Reshaping a minibinder against an E. coli acyltransferase

The target was an acyltransferase from Escherichia coli, possibly a single domain of the enzyme. The binding site was made mostly of loops, with a little strand, and the 91-residue minibinder faced it with two helices.

Target sequence: MNISSGKVIIGKNVFTNQNVSINCHTFISIGDNTIIGESVKFYDHNHRFNKDGCIKDQGFTSKPIIIGNNVWIGSSSVILNGVEIGNNSVISAGSVIRSSIPENSIYKDGRVVNIMKKED

Starting binder: EKSMRMSLAKGMSPEDRERMANNMEMLVNRALNLGDLELAERQLRDTGEQMIRRYMRKFGASSAEVIMRIKGKRVVFKVDENGEFSMKIEN

The site included the target's aromatic Phe15 and Trp72, aliphatic Ile35 and Val90, polar Ser75 and charged Lys108. All structures and outcomes here were computed with a structure predictor, not measured. Each step made one mutation in the best design so far and was compared with that design.

The first step was D46N, in the binder's second helix, where Asp46 hydrogen-bonded to the side chain and backbone of the target's Ser75. Computed binding went down, and the binder could no longer be placed with confidence. Asparagine is about the same size but neutral, which suggests that the carboxylate mattered.

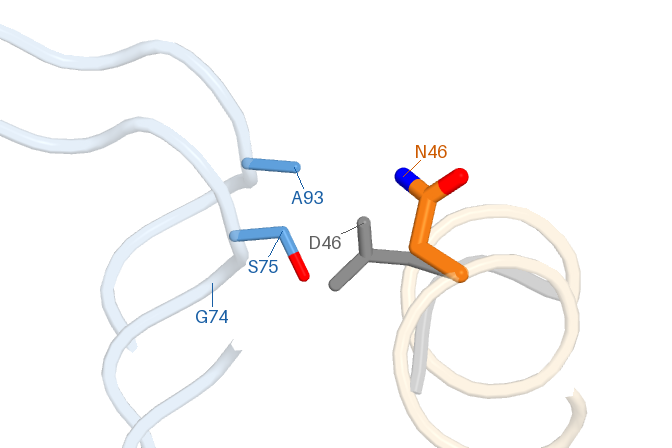
D46N near the target's Gly74, Ser75 and Ala93, with the old side chain gray, the new one orange and target residues blue. Each close-up shows one of several predicted models, with close polar atoms joined by dashes; the description keeps to bonds found in a majority of the models.

Further along that helix, R54Y replaced an arginine that hydrogen-bonded to the backbone of the target's Thr16. The mutation was predicted to boost binding and was kept. Tyr54 rested against the target's Phe15, and pairing aromatic rings probably offered more than a hydrogen bond from a long, flexible side chain.

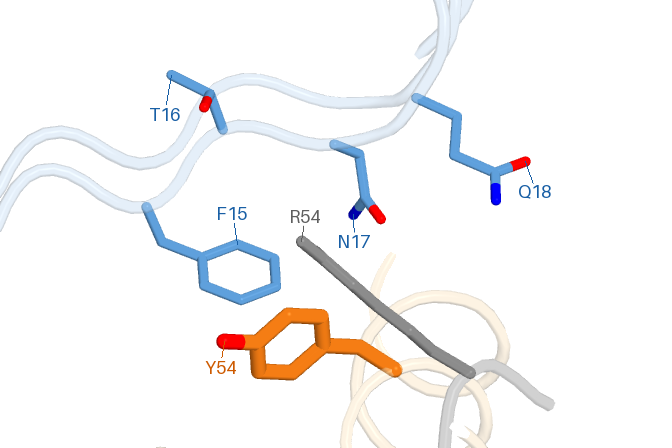
R54Y beside the target's Phe15, Thr16, Asn17 and Gln18.

L34P changed a leucine in the loop between the helices that touched the target's Val90, Ile106 and Ile115. The result was a poorer predicted binder. Pro34 made no lasting contact, and the binder's Arg30 came away from the target's Trp72. Proline likely lacked the reach for this hydrophobic patch and may have bent the loop.

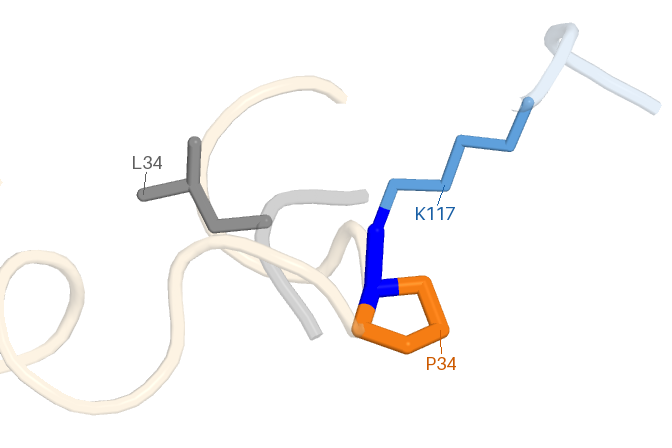
L34P near the target's Lys117, with the old binder superimposed on the new pose.

Leu44, in the binder's second helix, lay against the target's Trp72. With L44K, computed binding fell. Lysine still touched the ring, but the binder's Asp36 and Glu38 lost their salt bridges to the target's Lys108. A charge in this greasy spot may have unsettled the helix.

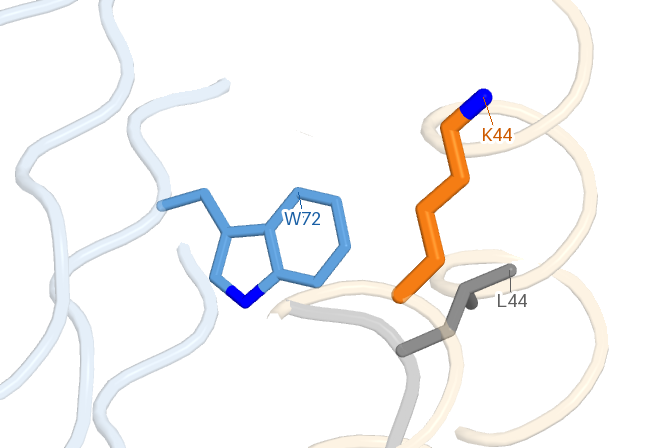
L44K next to the target's Trp72.

L44W swapped the same leucine for a large aromatic residue. Predicted binding dropped sharply, leaving no reliable pose. Together with the lysine result, this suggested a space suited to a compact, nonpolar side chain.

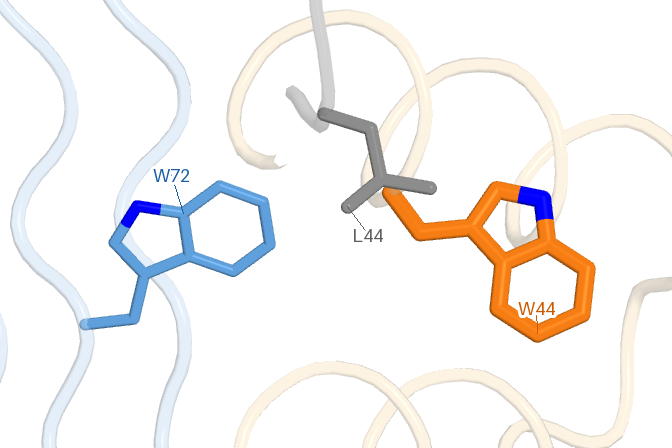
L44W next to the target's Trp72.

In the binder's first helix, L27F altered a leucine that nestled against the target's Ile35 and Trp72. This was a far poorer predicted binder, and its position on the target became uncertain. Phenylalanine is hydrophobic too, so its bulkier, rigid shape was the likely problem.

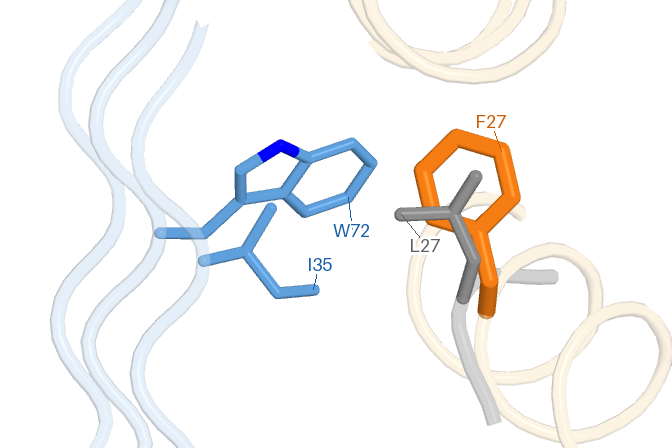
L27F with the target's Ile35 and Trp72.

One turn along came R30M. The binder's Arg30 hydrogen-bonded to the target backbone at Asn33, Asn70 and Val71 and leaned on Asn70 and Trp72. Computed binding rose substantially, and the mutation joined R54Y. Met30 gave up the hydrogen bonds but packed against Ile35, Asn70 and Trp72, while the binder's Met51 also reached Ile35. A flexible, nonpolar chain probably suited this surface better than a charge that is costly to strip of water.

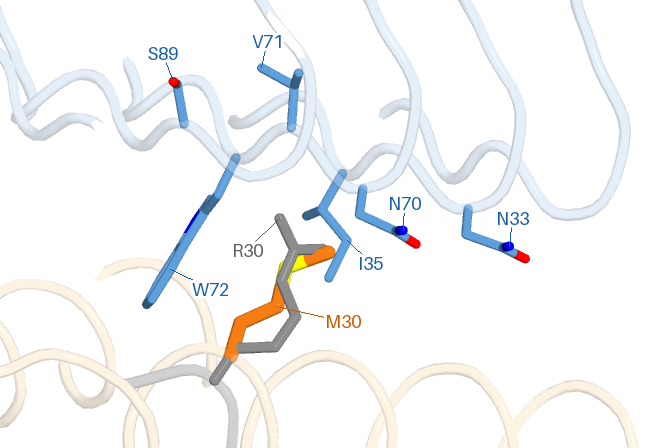
R30M among the target's Asn33, Ile35, Asn70, Val71 and Trp72.

Q50L replaced a second-helix glutamine that hydrogen-bonded to the target's Ser75 and Glu38 backbone, and through its own backbone to Asn17. It was predicted to diminish binding. Leu50 touched the target's Asn17, Gly37 and Glu38 without those bonds, and the binder's Met30 lost contact with Ile35 and Asn70. This polar patch seemed a poor match for leucine.

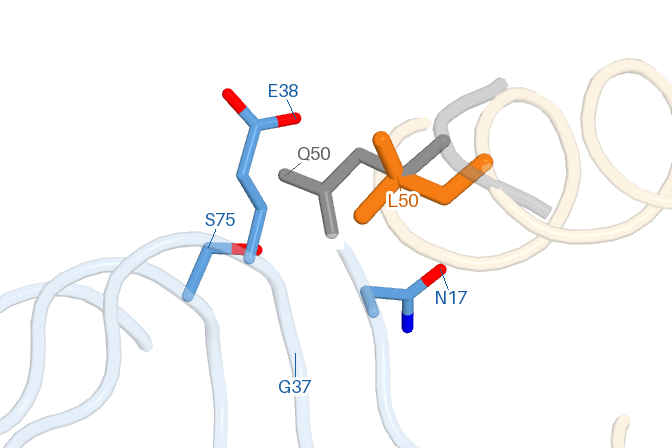
Q50L near the target's Asn17, Gly37, Glu38 and Ser75.

The binder's Gln43, also in the second helix, packed against the target's Trp72 and Ser92 and hydrogen-bonded to the backbone of Ile91 and Ala93. Q43E left computed binding about level and was not kept. Glutamate preserved the packing and traded the backbone bonds for one to Ser92, apparently an even exchange.

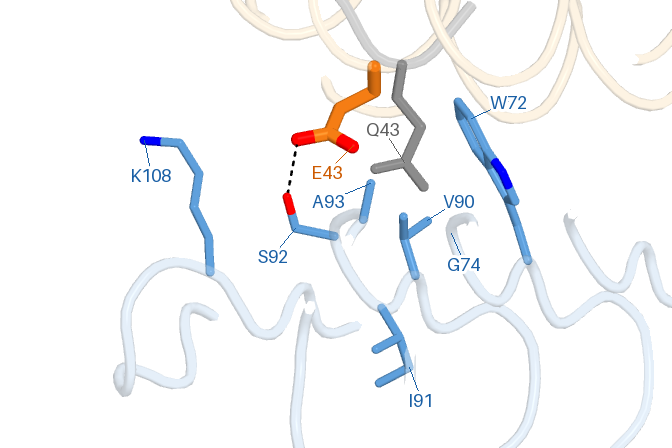
Q43E with the target's Trp72, Ile91, Ser92, Ala93 and Lys108.

Q43K put a positive charge in place of the same glutamine. Computed binding went down steeply. Lys43 touched the target's Trp72 and hydrogen-bonded to Ser92, but the binder shifted and its Asp36 lost the salt bridge to the target's Lys108. Lysine probably could not reproduce the amide's fit against the target backbone.

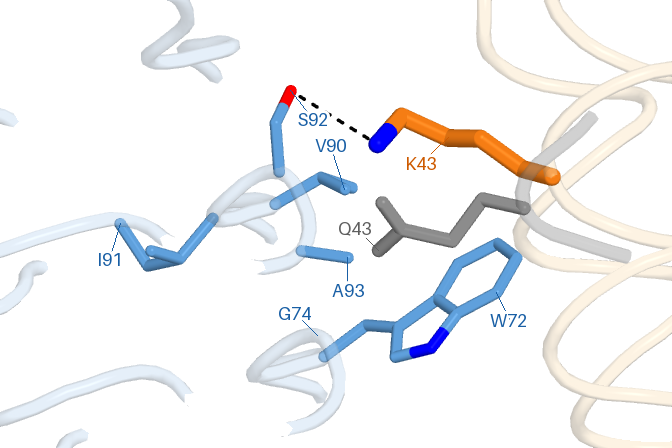
Q43K with the target's Trp72, Ile91, Ser92 and Ala93.

D46E lengthened the binder's acidic residue that hydrogen-bonded to the target's Ser75. This gave a better predicted binder and was carried forward with R30M/R54Y. Glu46 kept the bond, while the binder's Gln50 lost its own to Ser75 and the target's Glu38 backbone. The contacts did not explain the gain, though a longer arm may have positioned the carboxylate more comfortably.

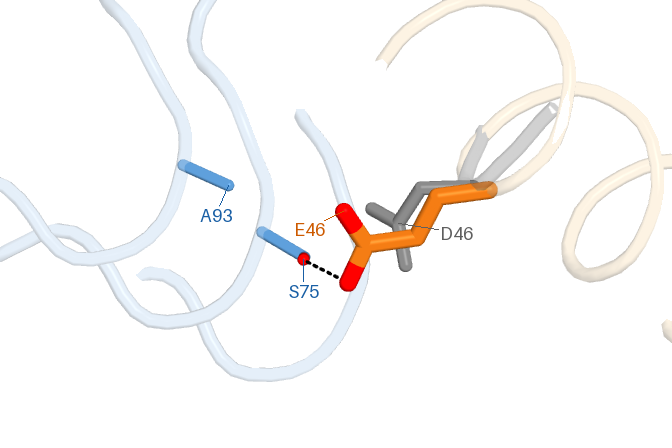
D46E beside the target's Ser75 and Ala93.

I70A trimmed an isoleucine in the binder's second strand that had no persistent contact with the target. It was predicted to diminish binding greatly. Alanine made no contact either, yet the binder's Leu34 lost the target's Ile115 and its Glu38 lost the salt bridge to Lys108. Ile70 may have supported the fold behind the interface.

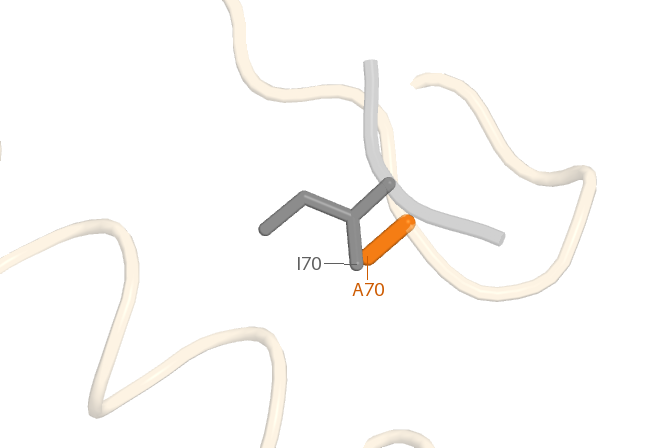
I70A, with no target residue close enough to be drawn.

Leu39, early in the binder's second helix, only grazed the target's Ser92, Ile106 and Lys108. After L39F, computed binding was essentially unchanged, and leucine stayed. The ring packed against all of these and Val90, but the binder's Glu38 lost its salt bridge to Lys108, perhaps cancelling the benefit.

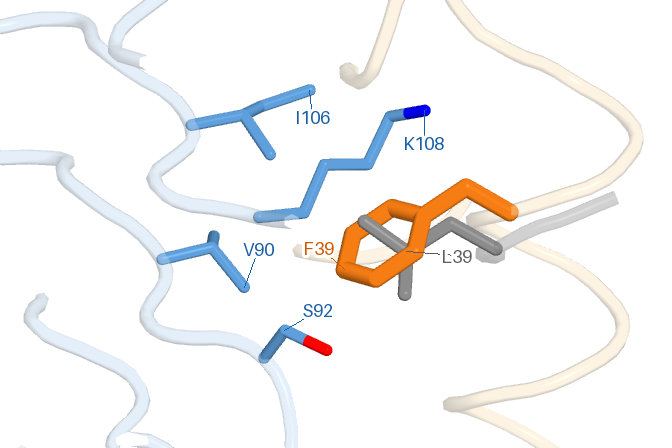
L39F among the target's Val90, Ser92, Ile106 and Lys108.

N23D added a charge where the binder's first helix touched the target's Phe15. It made little difference to predicted binding and was set aside. Aspartate made the same contact, which seemingly depended little on charge.

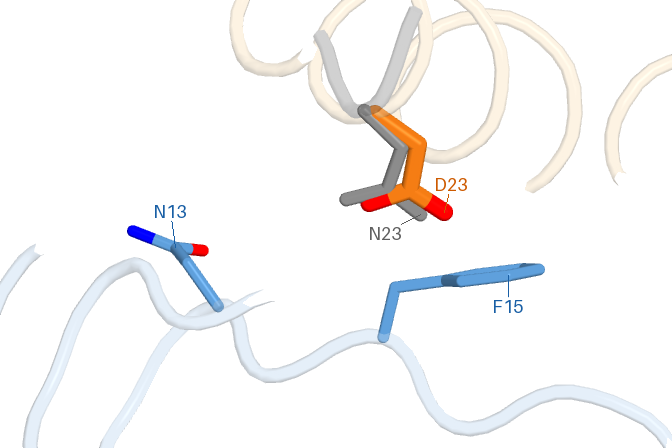
N23D near the target's Asn13 and Phe15.

Q43E was tried again, now with Glu46 in the binder and Gln43 still bonded to the target backbone at Ile91 and Ala93. This time computed binding went down. Glu43 hydrogen-bonded to the target's Ser92 and formed a salt bridge with Lys108, while the binder's Asp36 and Glu38 both lost theirs. The acids may have competed for that lysine, and the two trials of Q43E showed how an effect can depend on the surrounding design.

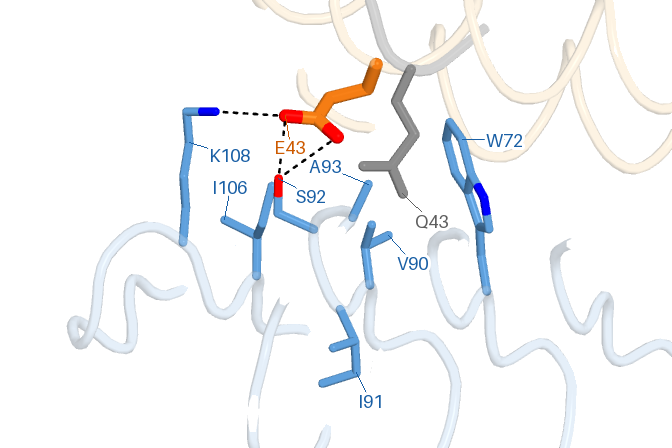
Q43E with the target's Trp72, Ile91, Ser92, Ala93 and Lys108.

L27E placed an acid where the binder's leucine met the target's Ile35 and Trp72. Predicted binding plunged, and no trustworthy pose emerged. Burying a charge there was probably costly. Since phenylalanine had also fared badly, both shape and hydrophobicity appeared to count.

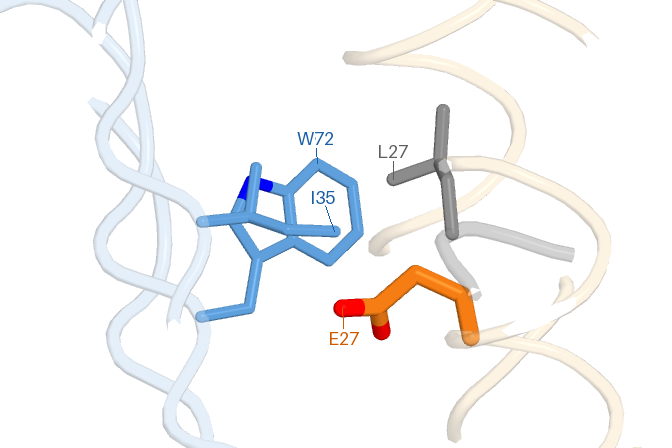
L27E with the target's Ile35 and Trp72.

Q43N shortened the binder's glutamine that reached the target backbone at Ile91 and Ala93. The outcome was a much poorer predicted binder. Asn43 touched only the target's Trp72, and the binder's salt bridges to Lys108 disappeared. The amide was evidently too short to reach its partners.

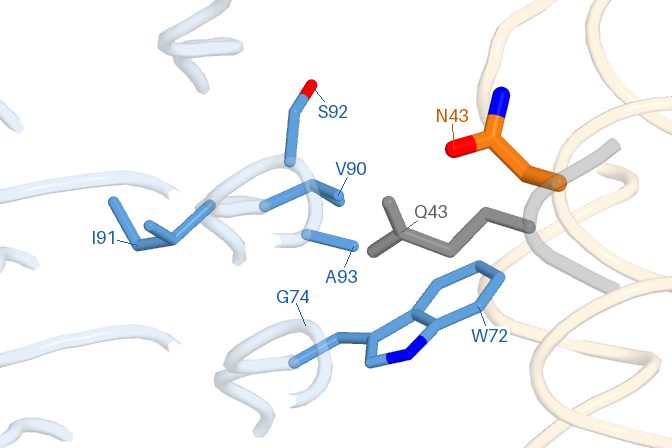
Q43N with the target's Trp72, Ile91, Ser92 and Ala93.

The best design overall was R30M/D46E/R54Y, a far better predicted binder than the start, with a confidently modelled interface.

Final binder: EKSMRMSLAKGMSPEDRERMANNMEMLVNMALNLGDLELAERQLRETGEQMIRYYMRKFGASSAEVIMRIKGKRVVFKVDENGEFSMKIEN

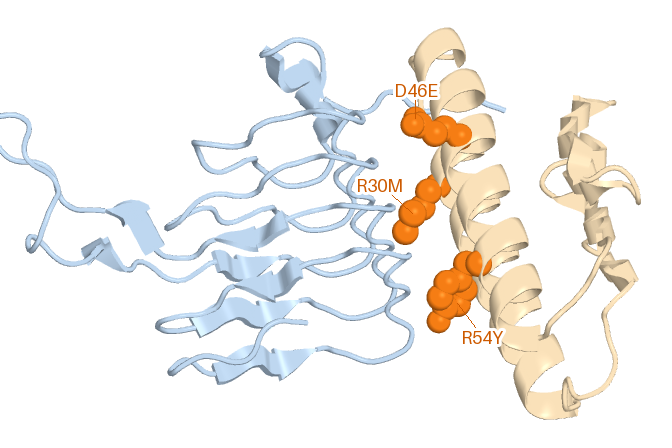
The final complex, with the target pale blue, the binder pale orange and the side chains that differ from the start as orange spheres.

The predictions favored a binder that covered the target's Trp72 and Ile35 with nonpolar side chains of moderate size: leucine at binder positions 27 and 44, and methionine at 30. To either side, they favored the binder's Leu34 on the target's Val90, Ile106 and Ile115, and its Tyr54 on Phe15.

The polar contacts called for the right length and chemistry. The preferred binder residues were glutamine at 43 to reach the target backbone, glutamate at 46 for Ser75, and glutamine over leucine at 50. Many poorer predicted binders had lost a salt bridge from the binder's Asp36 or Glu38 to the target's Lys108, although so had two neutral variants. Binder positions 23 and 39 tolerated the changes tried. The predictions argued against charges or large rings at 27 and 44, proline at 34, asparagine at 46, replacing Gln43, and shrinking Ile70 behind the interface.